Changing an antibody against valine–tRNA ligase

The target was valine–tRNA ligase from Enterobacteriaceae, possibly a single domain of it: MTKIIDGAELLIPMAGLINKDDELARLAKEVAKIEGEISRIENKLSNEGFVARAPEAVIAKEREKLDGYAEAKAKLIEQQAVIAAL

The starting antibody Fv, numbered sequentially along each chain, was: VH: DVQLQESGPGLVKPSQSLSLTCTVTGYSITNAGQWNWIRQFPGNELEWMGYINYGGGTVYNPSLKSRISITRDTSKNQFFLQLNPVTTEDTATYYCARFSAYSLTLDYWGQGTLVTVSA VL: DIKMTQSPSLMSASPGEKVTMTCSASSSILSVYWYQQKPRSSPKPWIYLTSRLVSGVPARFSGSGSGTSYSLTISSMEAEDAATYYCQQRDDNSSTFGAGTKLEIK

Computed backbone of the complex, before any changes:
């Protein structure tokens, strides 16, 4: 009786680990994709030829994209921490 | 709030290695940015030494290329300077600083640490 | 390696005077970056991309130039502007600074 109840309790953690692993893998893929986008923008904005010649509005638009991706990455990292702690 | 702080020995003998640590708080060095070392000589001249970026790539001042190494420990949110060998001409205040594509400047600097190279 | 030469190395100005300091590059560069440093402090970004003021920099500051010749101008000197100003190029991997112009208040 107690072992059957313990077996049911153990199944709950195993089901959580299966969902946890799938969700962590999905989040890791999303983070990697966002890191690629951030890298593209950083390389562009670190290019002196681009930033020295671009209108201020164009630079501002790239900064807005960078802000958006940085915020999205931070949220995904936060979600990863929550899922990892389950 | 991003903060950088240099640490390490203040006195190094000629022909030995200079090793410094920059500890970053309030921002992960893997998120974005170029993480720079810059030094200021006793006559106040500034020299950019190199950086390690958010992905671990390095760029060095060609004048230092044979002597410099910049590395990091992402688990401690730290990056490091090694300059080997040193001479008395390497006596300077050493700063770590972030270049941000967001600001397009070296926007956060440490307070600096004086390193004296003397026998 | 692109050498940056700042002139003058030392200057002084009375409150209200116009101040101009120069930064020359050994070969043509696309833009220049200026930093302000006060005693016992690390440098602060001041002007980027030749003419764009960093947030919080007073409007009396301006930057200009192209090619090999660049300048920083203060339209009307204030006591708080006394500092050393450094120019920097970032066109190549050497990323060099000028030797600085020390500006004192009279």
């Amino acid at each position: 009786m107690t072992k059957i109840i313990d077996g049911a309790e153990l199944l709950i953690p195993m089901a959580g680990l299966i969902n946890k692993d799938d969700e962590l893998a999905r989040l890791a893929k999303e983070v990697a994709k966002i890191e690629g986008e951030i890298s593209r923008i950083e390389n562009k904005l670190s290019n002196e030829g681009f930033v020295a010649r671009a209108p201020e509005a164009v630079i501002a638009k790239e900064r807005e994209k960078l802000d958006g991706y940085a915020e999205a990455k931070a949220k995904l990292i936060e979600q990863q921490a929550v899922i990892a702690a389950l | 709030d991003v903060q950088l702080q240099e640490s390490g020995p203040g006195l190094v003998k000629p022909s030995q290695s200079l090793s410094l640590t920059c500890t970053v708080t309030g921002y992960s060095i893997t998120n974005a940015g170029q993480w720079n070392w810059i030094r200021q000589f006793p006559g106040n001249e500034l020299e950019w030494m190199g950086y390690i970026n958010y992905g671990g790539g390095t760029v060095y001042n060609p004048s230092l290329k044979s002597r410099i190494s910049i590395t990091r420990d992402t688990s401690k949110n730290q990056f490091f300077l090694q300059l080997n060998p040193v001479t008395t001409e390497d006596t300077a205040t050493y700063y770590c600083a972030r270049f941000s594509a967001y600001s397009l400047t070296l926007d956060y600097w440490g307070q600096g640490t004086l390193v004296t190279v003397s026998a | 390696d692109i050498k940056m030469t700042q002139s003058p190395s030392l200057m002084s100005a009375s409150p209200g005077e116009k101040v101009t300091m120069t930064c020359s590059a050994s070969s043509s560069i696309l833009s220049v970056y200026w930093y302000q440093q006060k005693p016992r402090s690390s440098p602060k970004p001041w002007i980027y991309l030749t003419s764009r003021l960093v947030s919080g920099v007073p409007a009396r500051f301006s930057g200009s130039g192209s090619g090999t010749s660049y300048s920083l101008t203060i339209s009307s000197m204030e006591a708080e502007d006394a500092a050393t100003y450094y120019c920097q190029q970032r066109d190549d991997n050497s990323s060099t600074f000028g030797a600085g112009t020390k500006l004192e208040i009279k």

Nothing was measured in a lab, so every structure and outcome here is a computed prediction.

The first design made the change S103F in heavy-chain CDR-H3, where the serine only grazed the target's R63. For binding, S103F was predicted to be detrimental, and it was dropped. The variant had no reliable pose, though a bulky ring may have been hard to fit here.

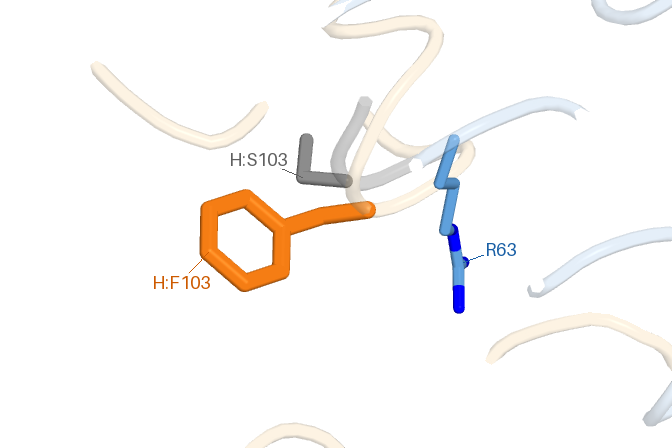
Heavy-chain S103F near the target's R63, with the old side chain gray, the new one orange and target residues blue. In every panel, a dashed line is a polar contact in that particular model; the discussion ignores those that don't recur across predictions.

Heavy-chain Y54H changed a CDR-H2 tyrosine that lay against the target's S39 and E42 and hydrogen-bonded to S39. The modelled bond with the target was stronger than in the starting design, so H54 was kept. Histidine preserved those contacts, reached the target's I38 and added a hydrogen bond to E42, probably because its smaller ring placed a donor near the carboxylate. The hydrogen bond to the target's K73 also passed from heavy-chain N31 to the backbone of heavy-chain T30.

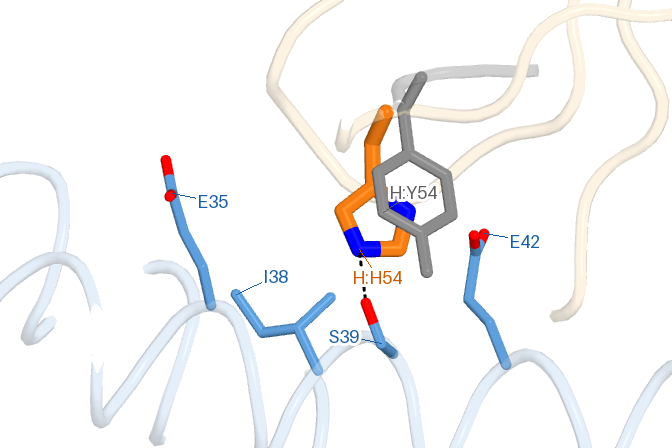
Heavy-chain Y54H with the target's E35, I38, S39 and E42.

Heavy-chain G33H and F99L came together. G33, in CDR-H1, hydrogen-bonded through its backbone to the target's E42, while F99, in CDR-H3, rested on the target's S46. The variant showed much poorer predicted binding and was discarded. Its placement was uncertain. Histidine may have crowded the backbone bond, or leucine may have covered too little of the helix.

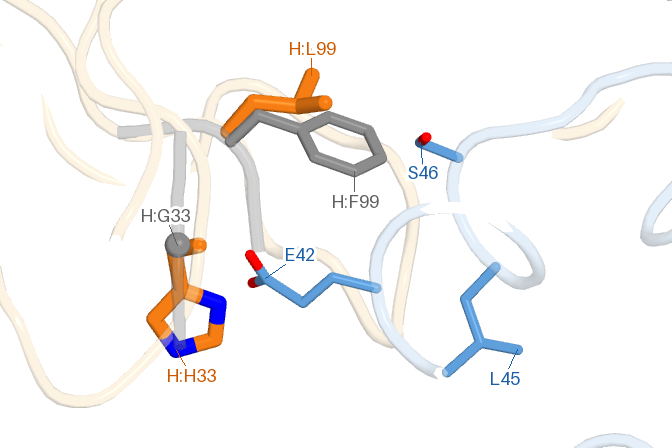
Heavy-chain G33H and F99L, overlaid on the earlier design's pose, with the target's E42, L45 and S46.

Light-chain Y33Q replaced a CDR-L1 tyrosine that both leaned on the target's E48 and hydrogen-bonded to it. With this change, affinity was expected to fall, so the tyrosine stayed. No dependable pose emerged. Glutamine can donate hydrogen bonds, but perhaps lacked the ring's reach and flat surface.

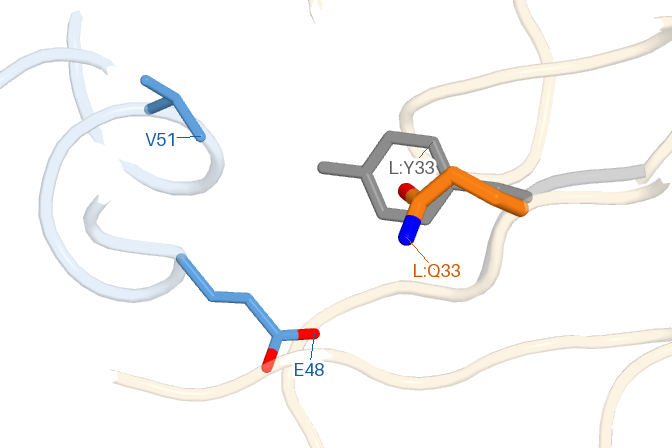
Light-chain Y33Q with the target's E48 and V51.

Light-chain Y33F changed the same partner of the target's E48, keeping the ring and removing the hydroxyl. The predicted interface was worse than that of the best design so far, again with no settled pose, and the change was dropped. Together, the two substitutions suggested that this position needed both ring and hydroxyl.

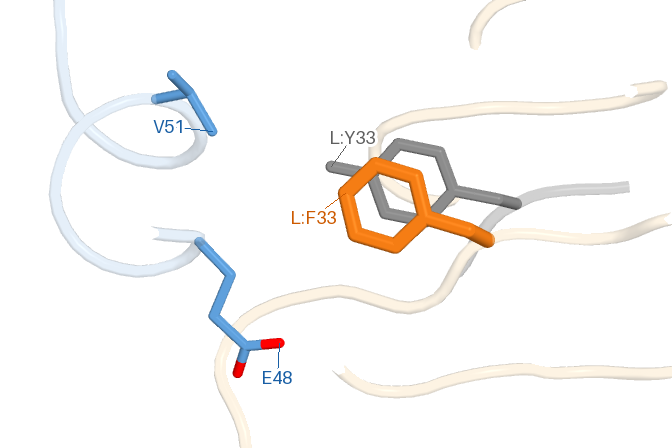
Light-chain Y33F with the target's E48 and V51.

The next design paired heavy-chain Q34F, in CDR-H1, with F99W. Both old residues met the target's S46, the glutamine through a hydrogen bond and the phenylalanine through packing. Here the changes greatly raised predicted binding, and both were carried forward. F34 lay against the target's E42 and S46, and W99 covered L45 and S46. Heavy-chain L104 gained contact with the target's R63, while heavy-chain A32 and Y102 lost packing against L66 and R63, respectively. Broader nonpolar coverage of the helix probably helped, although this design could not divide the credit.

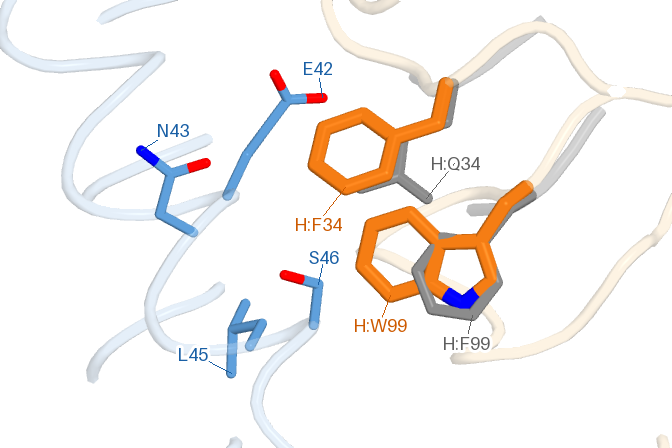
Heavy-chain Q34F and F99W with the target's E42, N43, L45 and S46.

Light-chain L49Y and R52E both altered CDR-L2. L49 sat against the target's V51 and A52, and R52 formed a salt bridge with its E56. For binding, the pair was computed to be highly detrimental and was discarded. The pose was uncertain, but glutamate would have put like charges together, and tyrosine may have been too large for the small hydrophobic patch.

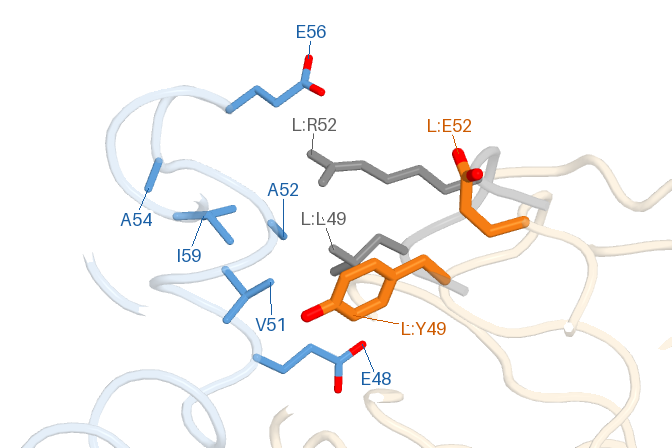
Light-chain L49Y and R52E with the target's E48, V51, A52, A54, E56 and I59.

Light-chain S31R replaced a CDR-L1 serine that hydrogen-bonded to the target's E48. The modelled bond with the target was much weaker than in the best design so far, so serine remained. Despite its complementary charge, arginine did not pair with E48. It instead hydrogen-bonded to the backbone of the target's V51 and A52, and light-chain L49 lost contact with A52. It was probably too long for a job that a short hydroxyl side chain did well.

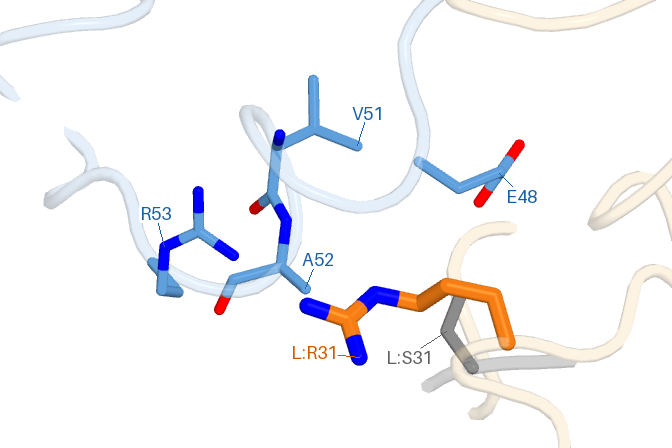
Light-chain S31R with the target's E48, V51, A52 and R53.

Heavy-chain F34W was combined with light-chain Y33F. F34 rested on the target's E42 and S46, and Y33 still packed against and hydrogen-bonded to its E48. The variant showed far poorer predicted binding, had no reliable pose and was set aside. Y33F had already been unfavorable alone in an earlier design. Tryptophan may have added crowding, but its own effect was not isolated.

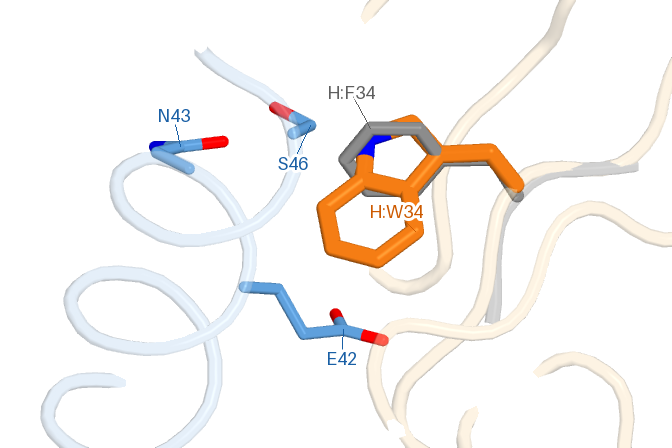
Heavy-chain F34W, overlaid on the earlier design's pose, with the target's E42, N43 and S46.

Light-chain S31E and Y33V changed both CDR-L1 residues that hydrogen-bonded to the target's E48. With this pair, affinity was expected to fall sharply, and neither was kept. The variant could not be placed with confidence. Losing both hydroxyls while bringing a negative charge toward E48 was a plausible cause.

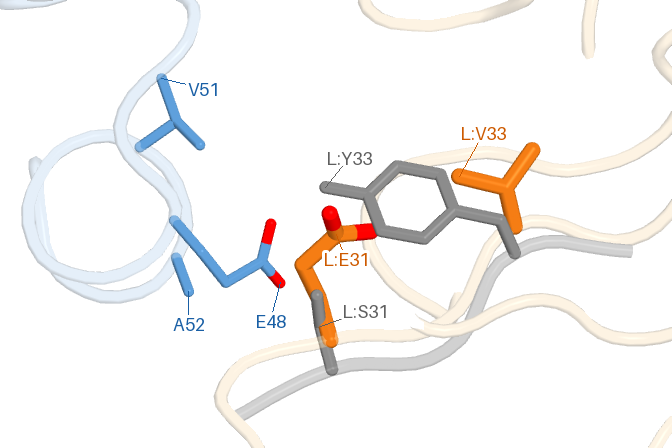
Light-chain S31E and Y33V, overlaid on the earlier design's pose, with the target's E48, V51 and A52.

Heavy-chain T30V, in CDR-H1, came with light-chain L49I. T30's backbone hydrogen-bonded to the target's K73, and L49 touched its V51 and A52. The predicted interface was worse than that of the best design so far, and both were dropped. V30 only brushed the target's E35 and K73, I49 kept V51 alone, and heavy-chain H54 lost the target's I38. Heavy-chain N31 regained its bond to K73 and light-chain R90 met the target's E48, but these gains apparently did not offset the looser packing.

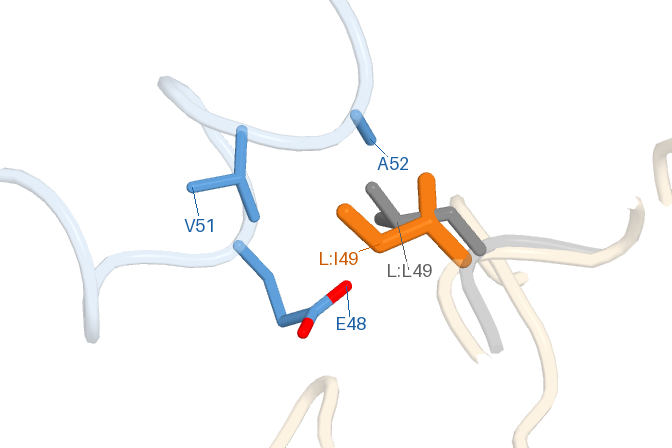
Light-chain L49I with the target's E48, V51 and A52.

Heavy-chain S103E and L104V changed neighbors in CDR-H3. S103 grazed the target's R63, and L104 packed against its L45 and R63. Here the changes greatly lowered predicted binding and were discarded. E103 found no stable partner, while V104 touched the target's V82, outside the original site, suggesting a shifted pose. Heavy-chain H54 lost its contact with the target's I38 and its bond to S39, and light-chain L30 lost the target's R53. Valine may have been too short to hold L45, though either change could have been responsible.

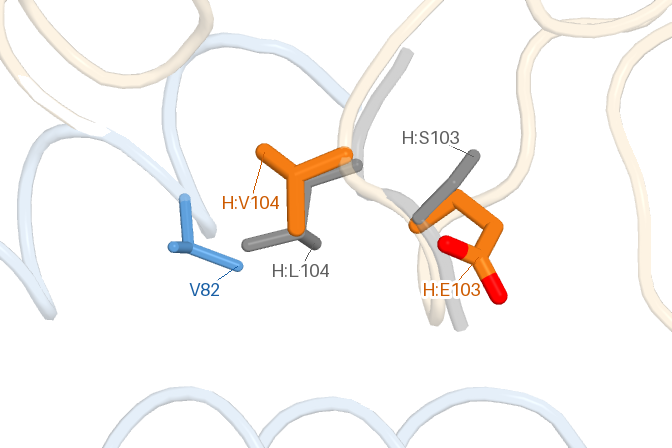
Heavy-chain S103E and L104V with the target's V82, the old binder overlaid on the new pose.

Heavy-chain A32N, in CDR-H1, was paired with L104Y. A32 lay against the target's E42, and L104 against its L45 and R63. For binding, this combination was predicted to be strongly detrimental, and it was not kept. No trustworthy pose emerged, but both replacements were larger and more polar, and either might have disturbed a close fit.

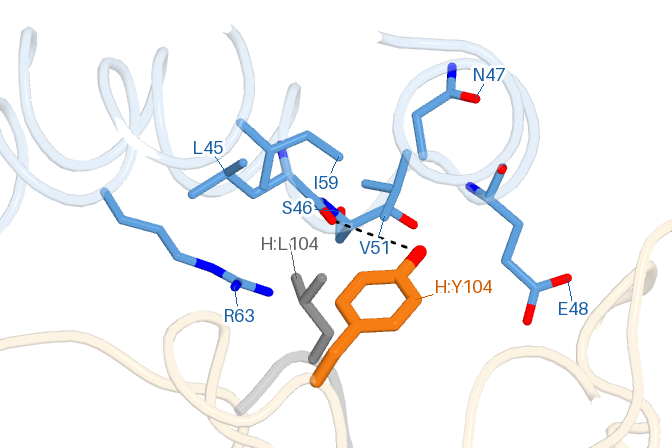
Heavy-chain L104Y with the target's L45, S46, N47, E48, V51, I59 and R63.

Heavy-chain G55L added a side chain at a CDR-H2 position with no lasting target contact. The modelled bond with the target was stronger than in the best design so far, and L55 was carried forward. Leucine settled against the target's E35 and S39. The added packing probably outweighed the hydrogen bond that heavy-chain H54 lost to S39.

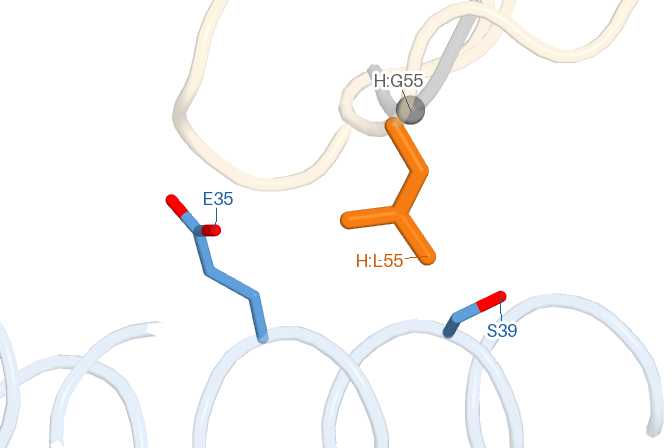
Heavy-chain G55L with the target's E35 and S39.

Heavy-chain F34Q restored the original glutamine in place of the ring lying on the target's E42 and S46. The variant showed essentially unchanged predicted binding, so F34 stayed. Q34 only skimmed S46, while heavy-chain L104 picked up the target's V51. The ring thus seemed dispensable in this design, suggesting that F99W had supplied most of the earlier pair's gain.

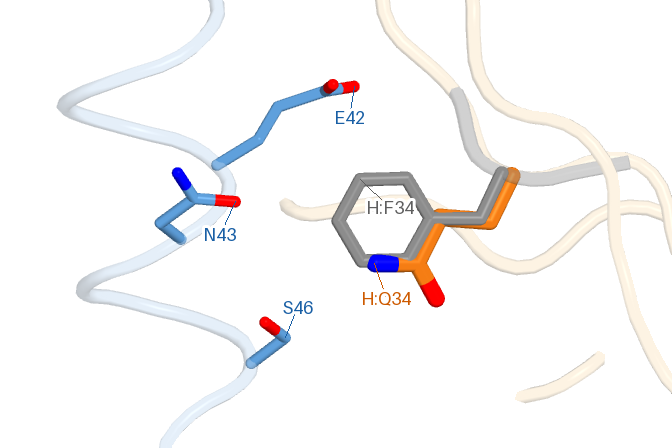
Heavy-chain F34Q with the target's E42, N43 and S46.

The best design overall carried heavy-chain Q34F, Y54H, G55L and F99W. It had a confidently modelled interface and was predicted to bind far better than the starting design: VH: DVQLQESGPGLVKPSQSLSLTCTVTGYSITNAGFWNWIRQFPGNELEWMGYINHLGGTVYNPSLKSRISITRDTSKNQFFLQLNPVTTEDTATYYCARWSAYSLTLDYWGQGTLVTVSA VL: DIKMTQSPSLMSASPGEKVTMTCSASSSILSVYWYQQKPRSSPKPWIYLTSRLVSGVPARFSGSGSGTSYSLTISSMEAEDAATYYCQQRDDNSSTFGAGTKLEIK

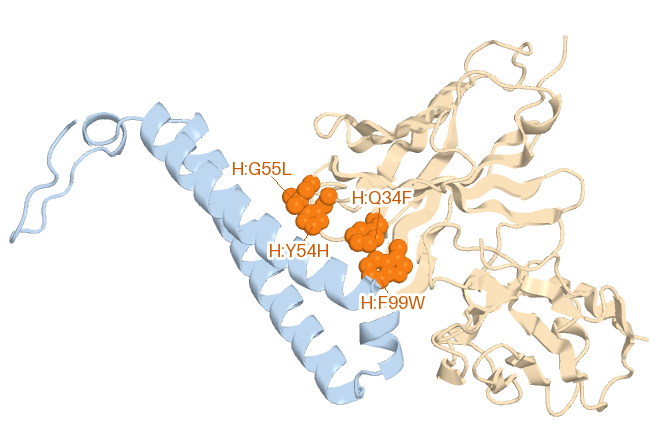
The whole final complex, with the target pale blue, the binder pale orange and side chains that differ from the start as orange spheres.

The predictions favored close coverage of the target's helix from E35 to S46. On the heavy chain, that meant histidine at 54 to hydrogen-bond to E42, leucine at 55 against E35 and S39, and probably tryptophan at 99 over L45 and S46. Position 34 accepted phenylalanine or glutamine. They also favored keeping heavy-chain A32 and G33 small beside the target's E42, and L104 on its L45, although these were only changed in pairs. Heavy-chain A101 and Y102, never varied, held the target's R63, with Y102 also reaching L66 and D67.

On the light chain, the predictions favored serine at 31 and tyrosine at 33 as hydrogen-bond donors to the target's E48. On evidence from paired changes, they also favored leucine at 49 against the target's V51 and A52, and arginine at 52 opposite its E56. They argued against removing those hydroxyls, placing acidic side chains near the target's E48 or E56, and adding bulk at light-chain 31 or heavy-chain 103.